Engineer: The target is an anti-sigma factor antagonist: MTGEEAVVTTTAEGNVTVVGLHGEMDEDSAPLLARALAQAVEGGPRTVVDLSGADFVDSSVLHALLRAQRAHAAAGRTLVLAGPFHTGVRRLFEVTGAGTVFRMADSLATAMTC

The starting nanobody, numbered sequentially along its chain, is: QLQLQESGPGLVKPSETLSLTCTVSGGSISESIDLWGWIRQPPGKGLEWIGHILQGWITKYNPSLENRVTISVDTSKNQFSLKLSSVTAADTAVYYCARMRVSGSFRLYIDVRGQGTLVTVSS

Co-folded model of the target and the binder:
């Protein structure tokens, strides 16, 4: 019927802010992610972006993640991307070279502490 | 609209460094979500991807060249550059700067390309 709607969720797990991405994330949904991450950097020492629910991620979403990485680093805070990562997400990171700049974990549980 | 123009010496001596600059007009490198990169075409051969830079600092290079290549951005001049060290005659080619994007099937493609500049490596 319709494709998966893009959803960005934010939850607090102790001192960790978990930002979950769901569905097909693209330039229409990138502002939602950017706003969530701008709030997360101010919310605590660690933000985890859970990409396990993201079926698709494009360059504009990647840019939002990269900007968030810089903002966290500037604030002395940690950003971690949590998988498992869908094939399209992995491929985007490989083609662009962006995967080398993120701290990544295979699961949300690992991302909480790594 | 968006225009890219290569500049730099057309003749480089063997073992020296080839240095090119791409000037971008009609758009901004610093505000772009795109990839900015270099390709080349040796005489009688196809296009060869050299590398690209994302957000002014994240680089990816052709593995065959990566030990000799540096791509960098000067945001104040809206320019990006290529340095290719230790050149030989095999590096003689037409060099193009380009804005690159990733397709929905996750292939890198050239969206906008400069006119190209011939660089000859010769004594």
């Amino acid at each position: 019927m319709t494709g998966e709607e893009a959803v960005v969720t934010t939850t607090a797990e102790g001192n960790v802010t978990v930002v979950g991405l769901h569905g097909e994330m693209d330039e229409d949904s990138a502002p939602l992610l950017a706003r969530a991450l701008a709030q997360a950097v101010e919310g605590g020492p660690r933000t985890v972006v859970d990409l396990s629910g993201a079926d698709f991620v494009d360059s504009s979403v990647l840019h939002a993640l990269l900007r968030a990485q810089r903002a966290h680093a500037a604030a002395g805070r940690t950003l971690v991307l949590a998988g498992p990562f869908h094939t399209g997400v992995r491929r985007l990171f490989e083609v662009t070279g962006a995967g080398t700049v993120f701290r990544m974990a295979d699961s949300l549980a690992t991302a909480m502490t790594c | 609209q968006l225009q890219l123009q290569e500049s730099g010496p057309g003749l480089v001596k063997p073992s020296e460094t080839l240095s090119l600059t791409c000037t971008v007009s009609g758009g901004s490198i610093s505000e772009s979500i795109d990839l900015w990169g270099w390709i080349r075409q040796p005489p009688g051969k196809g296009l060869e991807w050299i590398g690209h830079i994302l957000q002014g600092w994240i680089t990816k290079y052709n593995p065959s060249l990566e030990n000799r290549v540096t791509i960098s951005v000067d945001t104040s001049k809206n320019q990006f550059s290529l340095k290719l060290s230790s050149v030989t005659a095999a590096d003689t080619a037409v060099y193009y700067c380009a804005r690159m994007r990733v397709s929905g099937s996750f292939r890198l493609y050239i969206d906008v390309r400069g006119q190209g500049t011939l660089v000859t490596v010769s004594s």

Analyst: All structures and binding outcomes here are computer predictions, not measurements.

Engineer: The first step is V102K, in the binder's CDR3, where valine rests against target helix residues L92 and V95. What happens?

Analyst: It is expected to hurt badly, and no reliable binding pose emerges. That nonpolar patch probably cannot accommodate a charge.

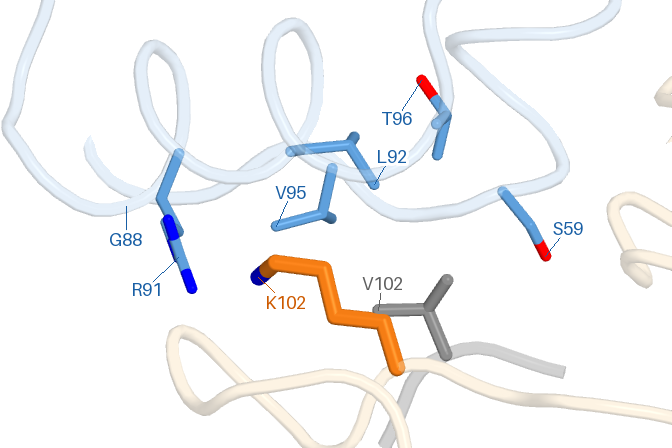
V102K near target L92 and V95, with the old side chain gray, the new one orange and target residues blue. In every panel, a dashed line is a polar contact in that particular model; the description keeps to bonds found in a majority of the models.

Engineer: What about H52V/L54Y/F106W? In CDR2, H52 hydrogen-bonds to the target's T96 backbone and L54 touches its L66. In CDR3, F106 lies against target F56, G88, R91 and L92.

Analyst: Together they are expected to hurt greatly, leaving no convincing pose. A lost hydrogen bond or crowding by larger rings could be responsible.

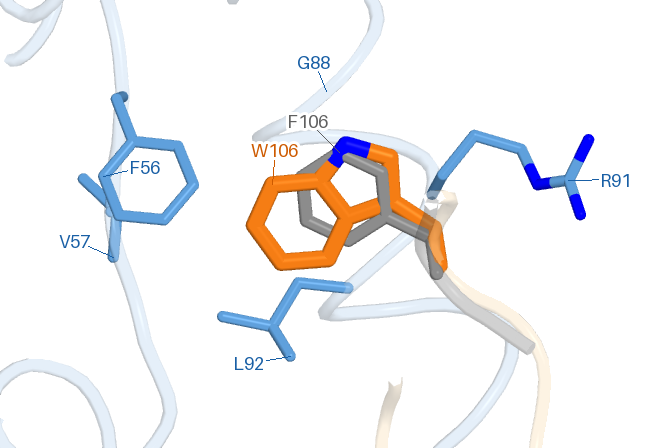
F106W beside target F56, G88, R91 and L92.

Engineer: H52R/I58Q/F106D changes two of those again, plus CDR2's I58, which contacts target L66, G97 and V101.

Analyst: Expect this to hurt severely too, with no dependable placement. Two hydrophobic contacts turn polar, a plausible cause, though no mutation is isolated.

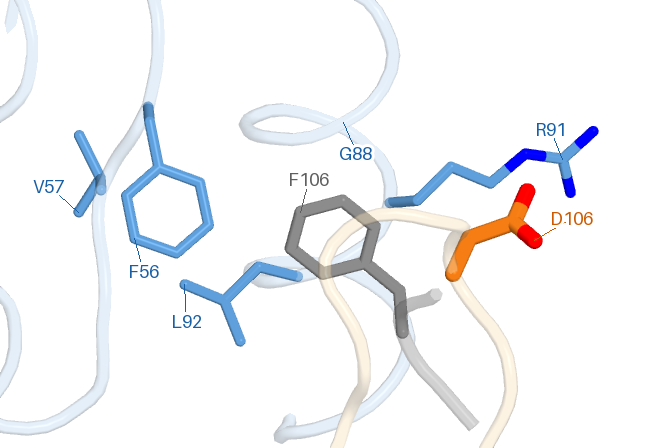
F106D beside target F56, R91 and L92.

Engineer: And I33L/L35I/I58R? Besides I58, it alters CDR1, where I33 meets target S59, S60 and H63, and L35 meets target T96.

Analyst: The trio is expected to hurt heavily, and the pose becomes uncertain. Arginine is the most drastic change, but altered branching in CDR1 may matter too.

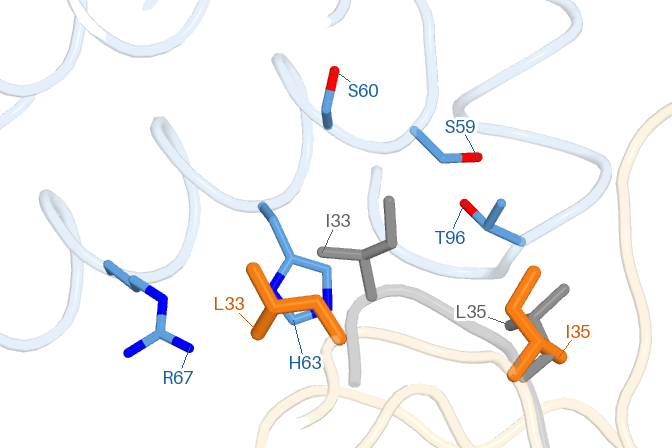
I33L/L35I laid onto the earlier pose, near target S59, S60, H63 and T96.

Engineer: G56T replaces a CDR2 glycine that has no consistent target contact.

Analyst: It is expected to make little difference. Threonine also stays clear of the target, and the starting design remains the template.

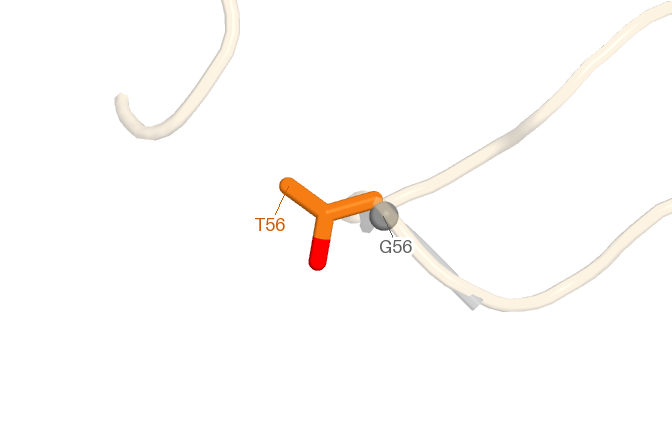
G56T, with no target residue close enough to draw.

Engineer: What does L54E do to the leucine touching target L66?

Analyst: It is expected to hurt sharply, with no trustworthy pose. Burying a carboxylate against leucine likely costs too much lost hydration.

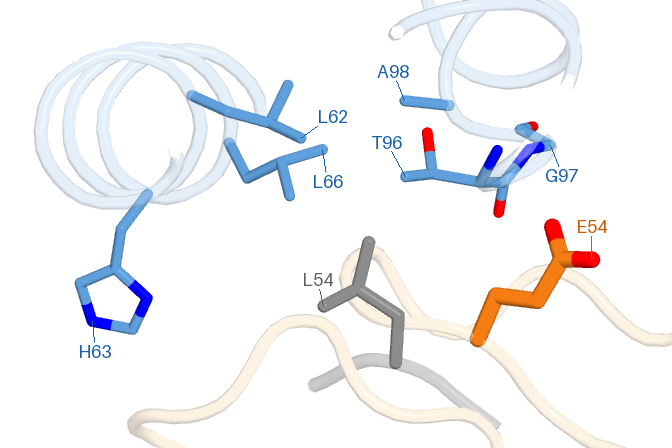
L54E among target L62, H63 and L66.

Engineer: G104R changes a CDR3 glycine that only grazes target F56.

Analyst: This is expected to help, and it becomes the template. Arginine lies against F56 and forms a salt bridge with target E24. Its length probably lets it cover the ring while reaching the acidic loop.

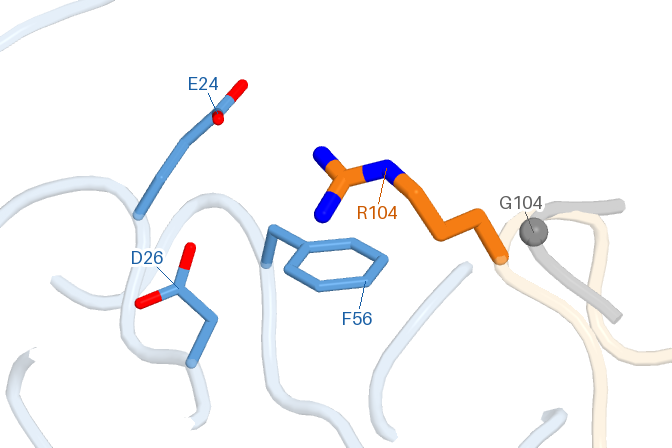
G104R with target E24, D26 and F56.

Engineer: Next is W57L/R104K/F106D, changing that arginine, the F106 contact and CDR2's W57, which touches target V101.

Analyst: The set is expected to hurt substantially. The pose shifts, L57 loses steady contact, K104 pairs with target D26, and D106 keeps only target G88 and R91. Lost hydrophobic packing may outweigh the new ion pair.

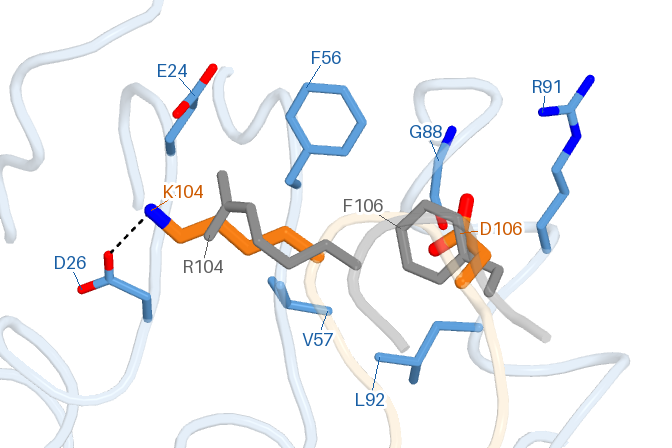
R104K/F106D near target E24, D26, F56 and R91.

Engineer: How about S32T/I33R/Q55I? In this template, binder S32 skims target H63, I33 meets target S60 and H63, and CDR2's Q55 leans on target L66.

Analyst: It is expected to hurt a great deal. R33 reaches target E27, S59 and S60, but T32 and I55 make no lasting contact. This step alone cannot assign blame.

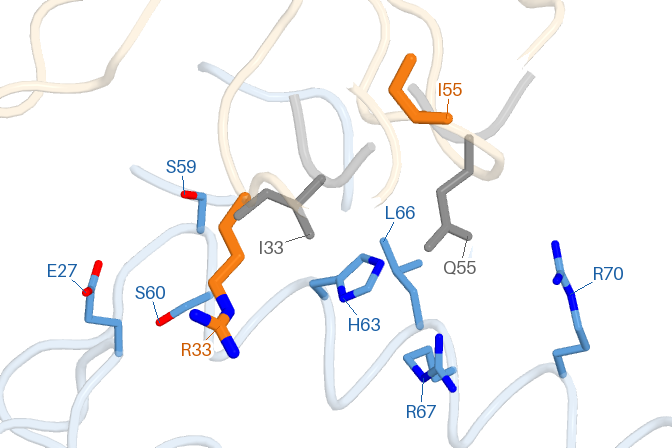
I33R/Q55I near target E27, S60, H63 and L66.

Engineer: And Q55I alone, at the glutamine against target L66?

Analyst: Even alone, it is expected to hurt badly, so it could account for the previous loss. Isoleucine disengages, although binder W57 gains target L66 and R70. Glutamine's reach and polar tip may suit this helix better.

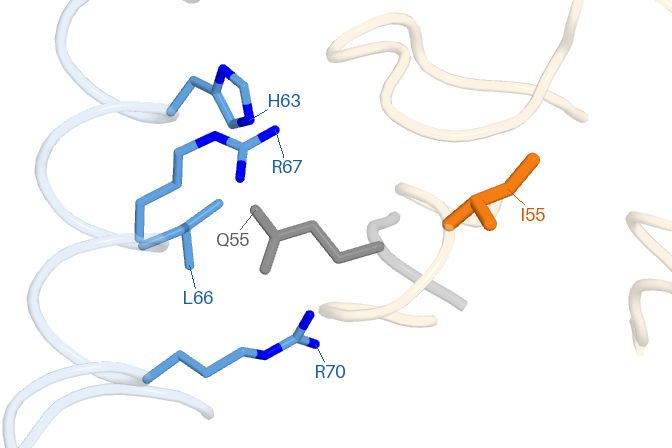
Q55I beside target H63, L66 and R70.

Engineer: K60Q alters a CDR2 lysine that hydrogen-bonds to the target's E94 backbone and runs along E94 through G97.

Analyst: That is expected to hurt. Glutamine keeps the hydrogen bond and loses the packing, though that difference may not be the cause.

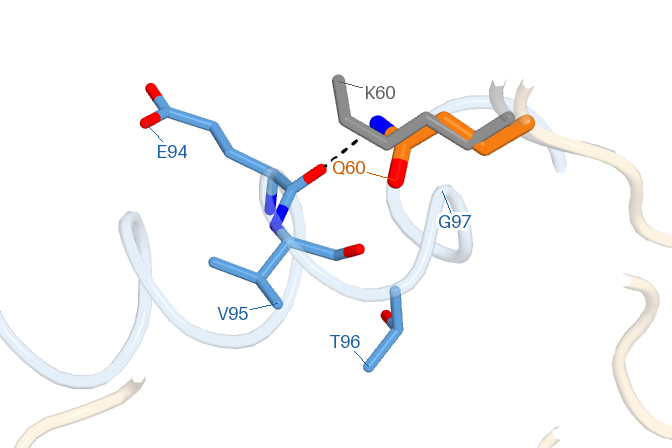
K60Q alongside target E94, V95, T96 and G97.

Engineer: I58V trims the isoleucine on target L66, G97 and V101. How does it fare?

Analyst: It is expected to help and joins the template. Valine contacts target L66, A98 and V101. Binder Q55 gains a hydrogen bond to the target's H63 backbone, and W57 gains target L66 and R70. A smaller nonpolar side chain may let CDR2 settle closer.

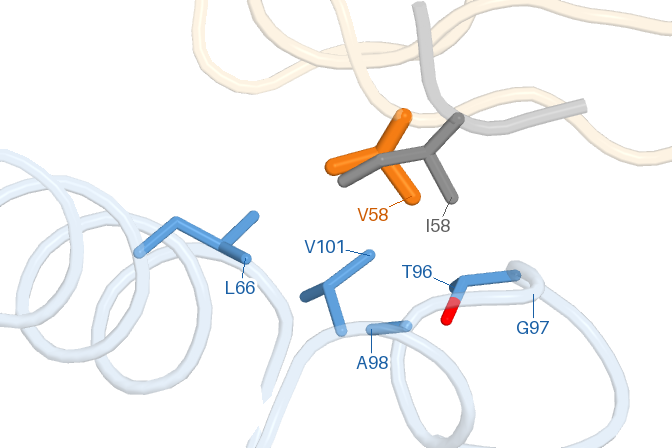
I58V among target L66, G97, A98 and V101.

Engineer: L54F puts a ring where leucine meets target L66.

Analyst: The mutation is expected to hurt. Phenylalanine adds target L62 and H63, but binder Q55 loses a hydrogen bond to H63 and I33 leaves target S59. In this template, the ring may displace its neighbors.

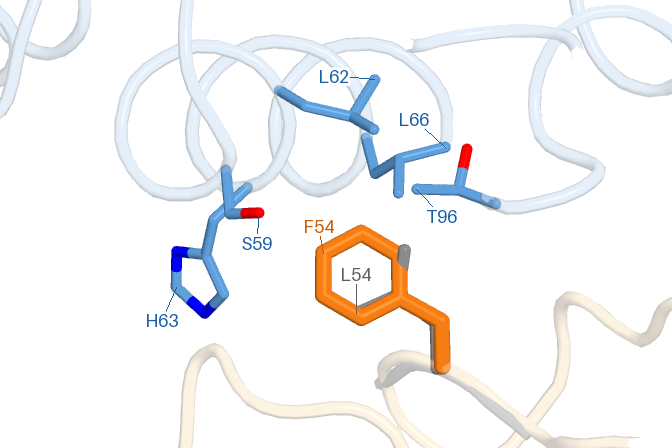
L54F near target S59, L62, H63 and L66.

Engineer: What of K60A? The lysine now bonds to the target's E94 backbone and touches its T96 and G97.

Analyst: Binding is expected to stay about the same, so the template keeps lysine. Alanine only brushes T96 and G97. Lysine's contacts therefore seem dispensable here, and they don't explain why glutamine fares worse in the earlier template.

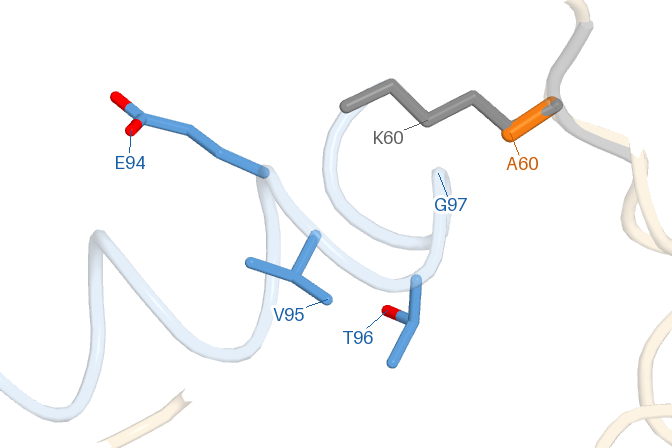
K60A alongside target E94, T96 and G97.

Engineer: K60R/V102D/F106P changes that lysine, V102 on target L92, and F106, whose contacts now include a backbone hydrogen bond with target R91.

Analyst: This is expected to hurt severely, and no credible pose remains. As with V102K, a charge faces nonpolar surface, and proline may also distort CDR3.

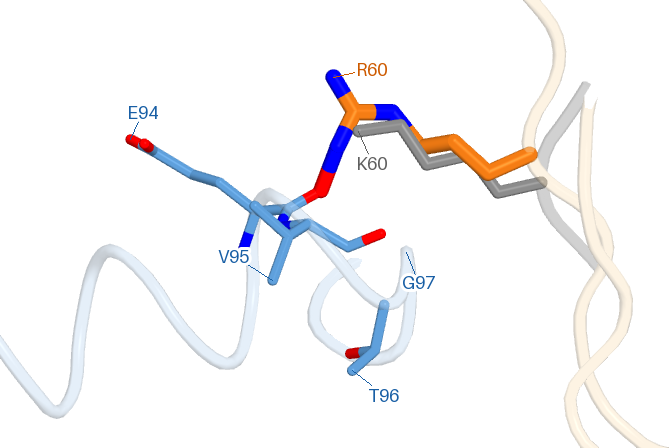
K60R near target E94, V95, T96 and G97.

Engineer: And V58D, at the valine against target L66, A98 and V101?

Analyst: It is expected to hurt greatly, with no settled pose. Aspartate is close to valine in size, so charge in a hydrophobic site is the likely problem.

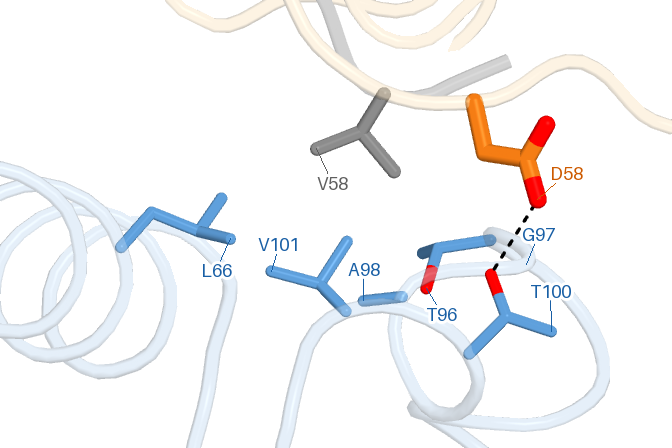
V58D among target L66, A98 and V101.

Engineer: Consider D34S/L54F/F106I. CDR1's D34 has no stable contact, L54 touches target L66, and F106 covers target F56, G88, R91 and L92.

Analyst: The combination is expected to help, and all three enter the template. S34 stays off the target, F54 contacts target L62 and L66, and I106 keeps target F56, R91 and L92. Since L54F alone is unfavorable, one or both partners presumably offset or accommodate it. The contacts don't reveal which.

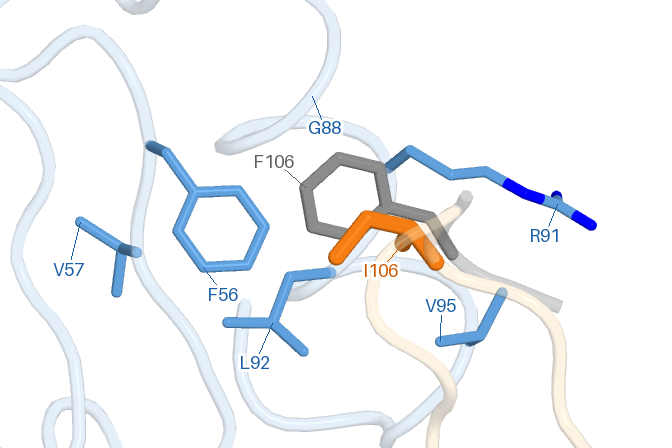
F106I beside target F56, R91 and L92.

Engineer: What about I33D/Q55S/V58R? I33 sits on target S59 and S60, Q55 bonds to target H63 and touches L66, and V58 meets target L66, G97 and A98.

Analyst: They are expected to hurt heavily. S55 keeps its hydrogen bond, and R58 adds bonds to target T100 and the G97 backbone. However, D33 hardly makes contact, binder H52 loses its bond to target T96, and R104 loses a salt bridge to target D26. The new bonds apparently cannot repay that disruption.

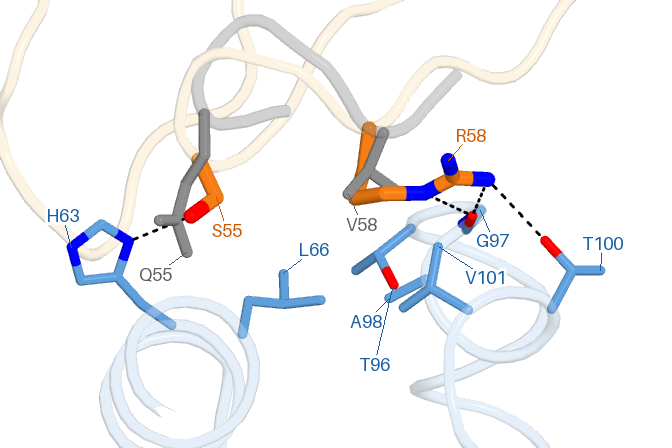
Q55S/V58R near target H63, L66, G97 and T100.

Engineer: And I33N/H52Y/R104I? I33 is as before, H52 bonds to the target's V95 and T96 backbone, and R104 pairs with target E24 and D26 while covering F56.

Analyst: Expect it to hurt badly. N33 just skims S59, Y52 touches T96 but bonds only to V95, and I104 disengages. Losing the salt bridges probably contributes, though the effects cannot be separated.

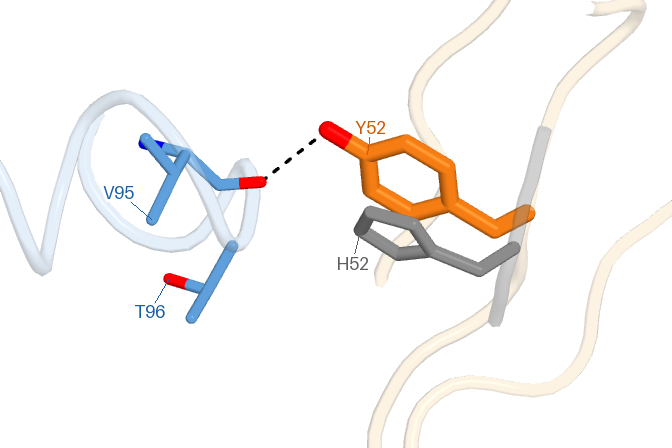
H52Y beside target V95 and T96.

Engineer: Which design comes out best overall?

Analyst: The one carrying D34S/L54F/I58V/G104R/F106I, predicted to bind far better than the start, with a confidently modelled interface: QLQLQESGPGLVKPSETLSLTCTVSGGSISESISLWGWIRQPPGKGLEWIGHIFQGWVTKYNPSLENRVTISVDTSKNQFSLKLSSVTAADTAVYYCARMRVSRSIRLYIDVRGQGTLVTVSS

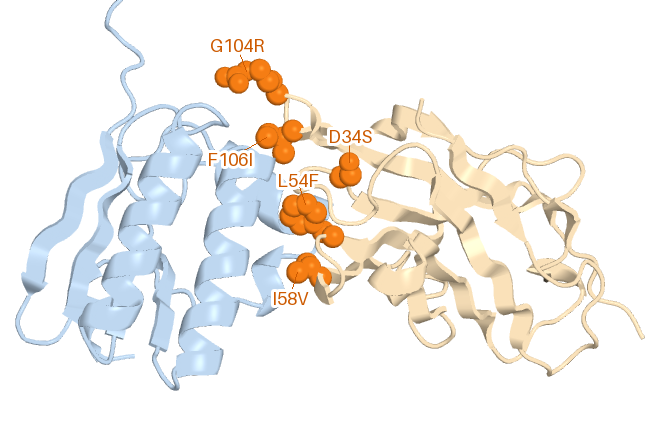
The final complex, with the target pale blue, the binder pale orange and side chains that differ from the start as orange spheres.

Engineer: So what does this target want from a binder?

Analyst: The predictions favor nonpolar side chains on two helical patches. Binder F54, W57 and V58 gather around target L66, with valine preferred to isoleucine at 58, and phenylalanine at 54 favored only alongside D34S/F106I. Binder V102 and I106 cover the patch around target L92, next to F56.

Polar contacts flank these patches. The predictions favor arginine at binder 104 for target E24 and D26, and glutamine at 55 for target H63. The best design also keeps H52 bonded to the target backbone and I33 and L35 packed in CDR1, though none is varied alone. Binder 56 tolerates threonine, and 60 tolerates alanine but disfavors glutamine.

The predictions argue most clearly against acids at binder 54 or 58, lysine at 102 and isoleucine at 55.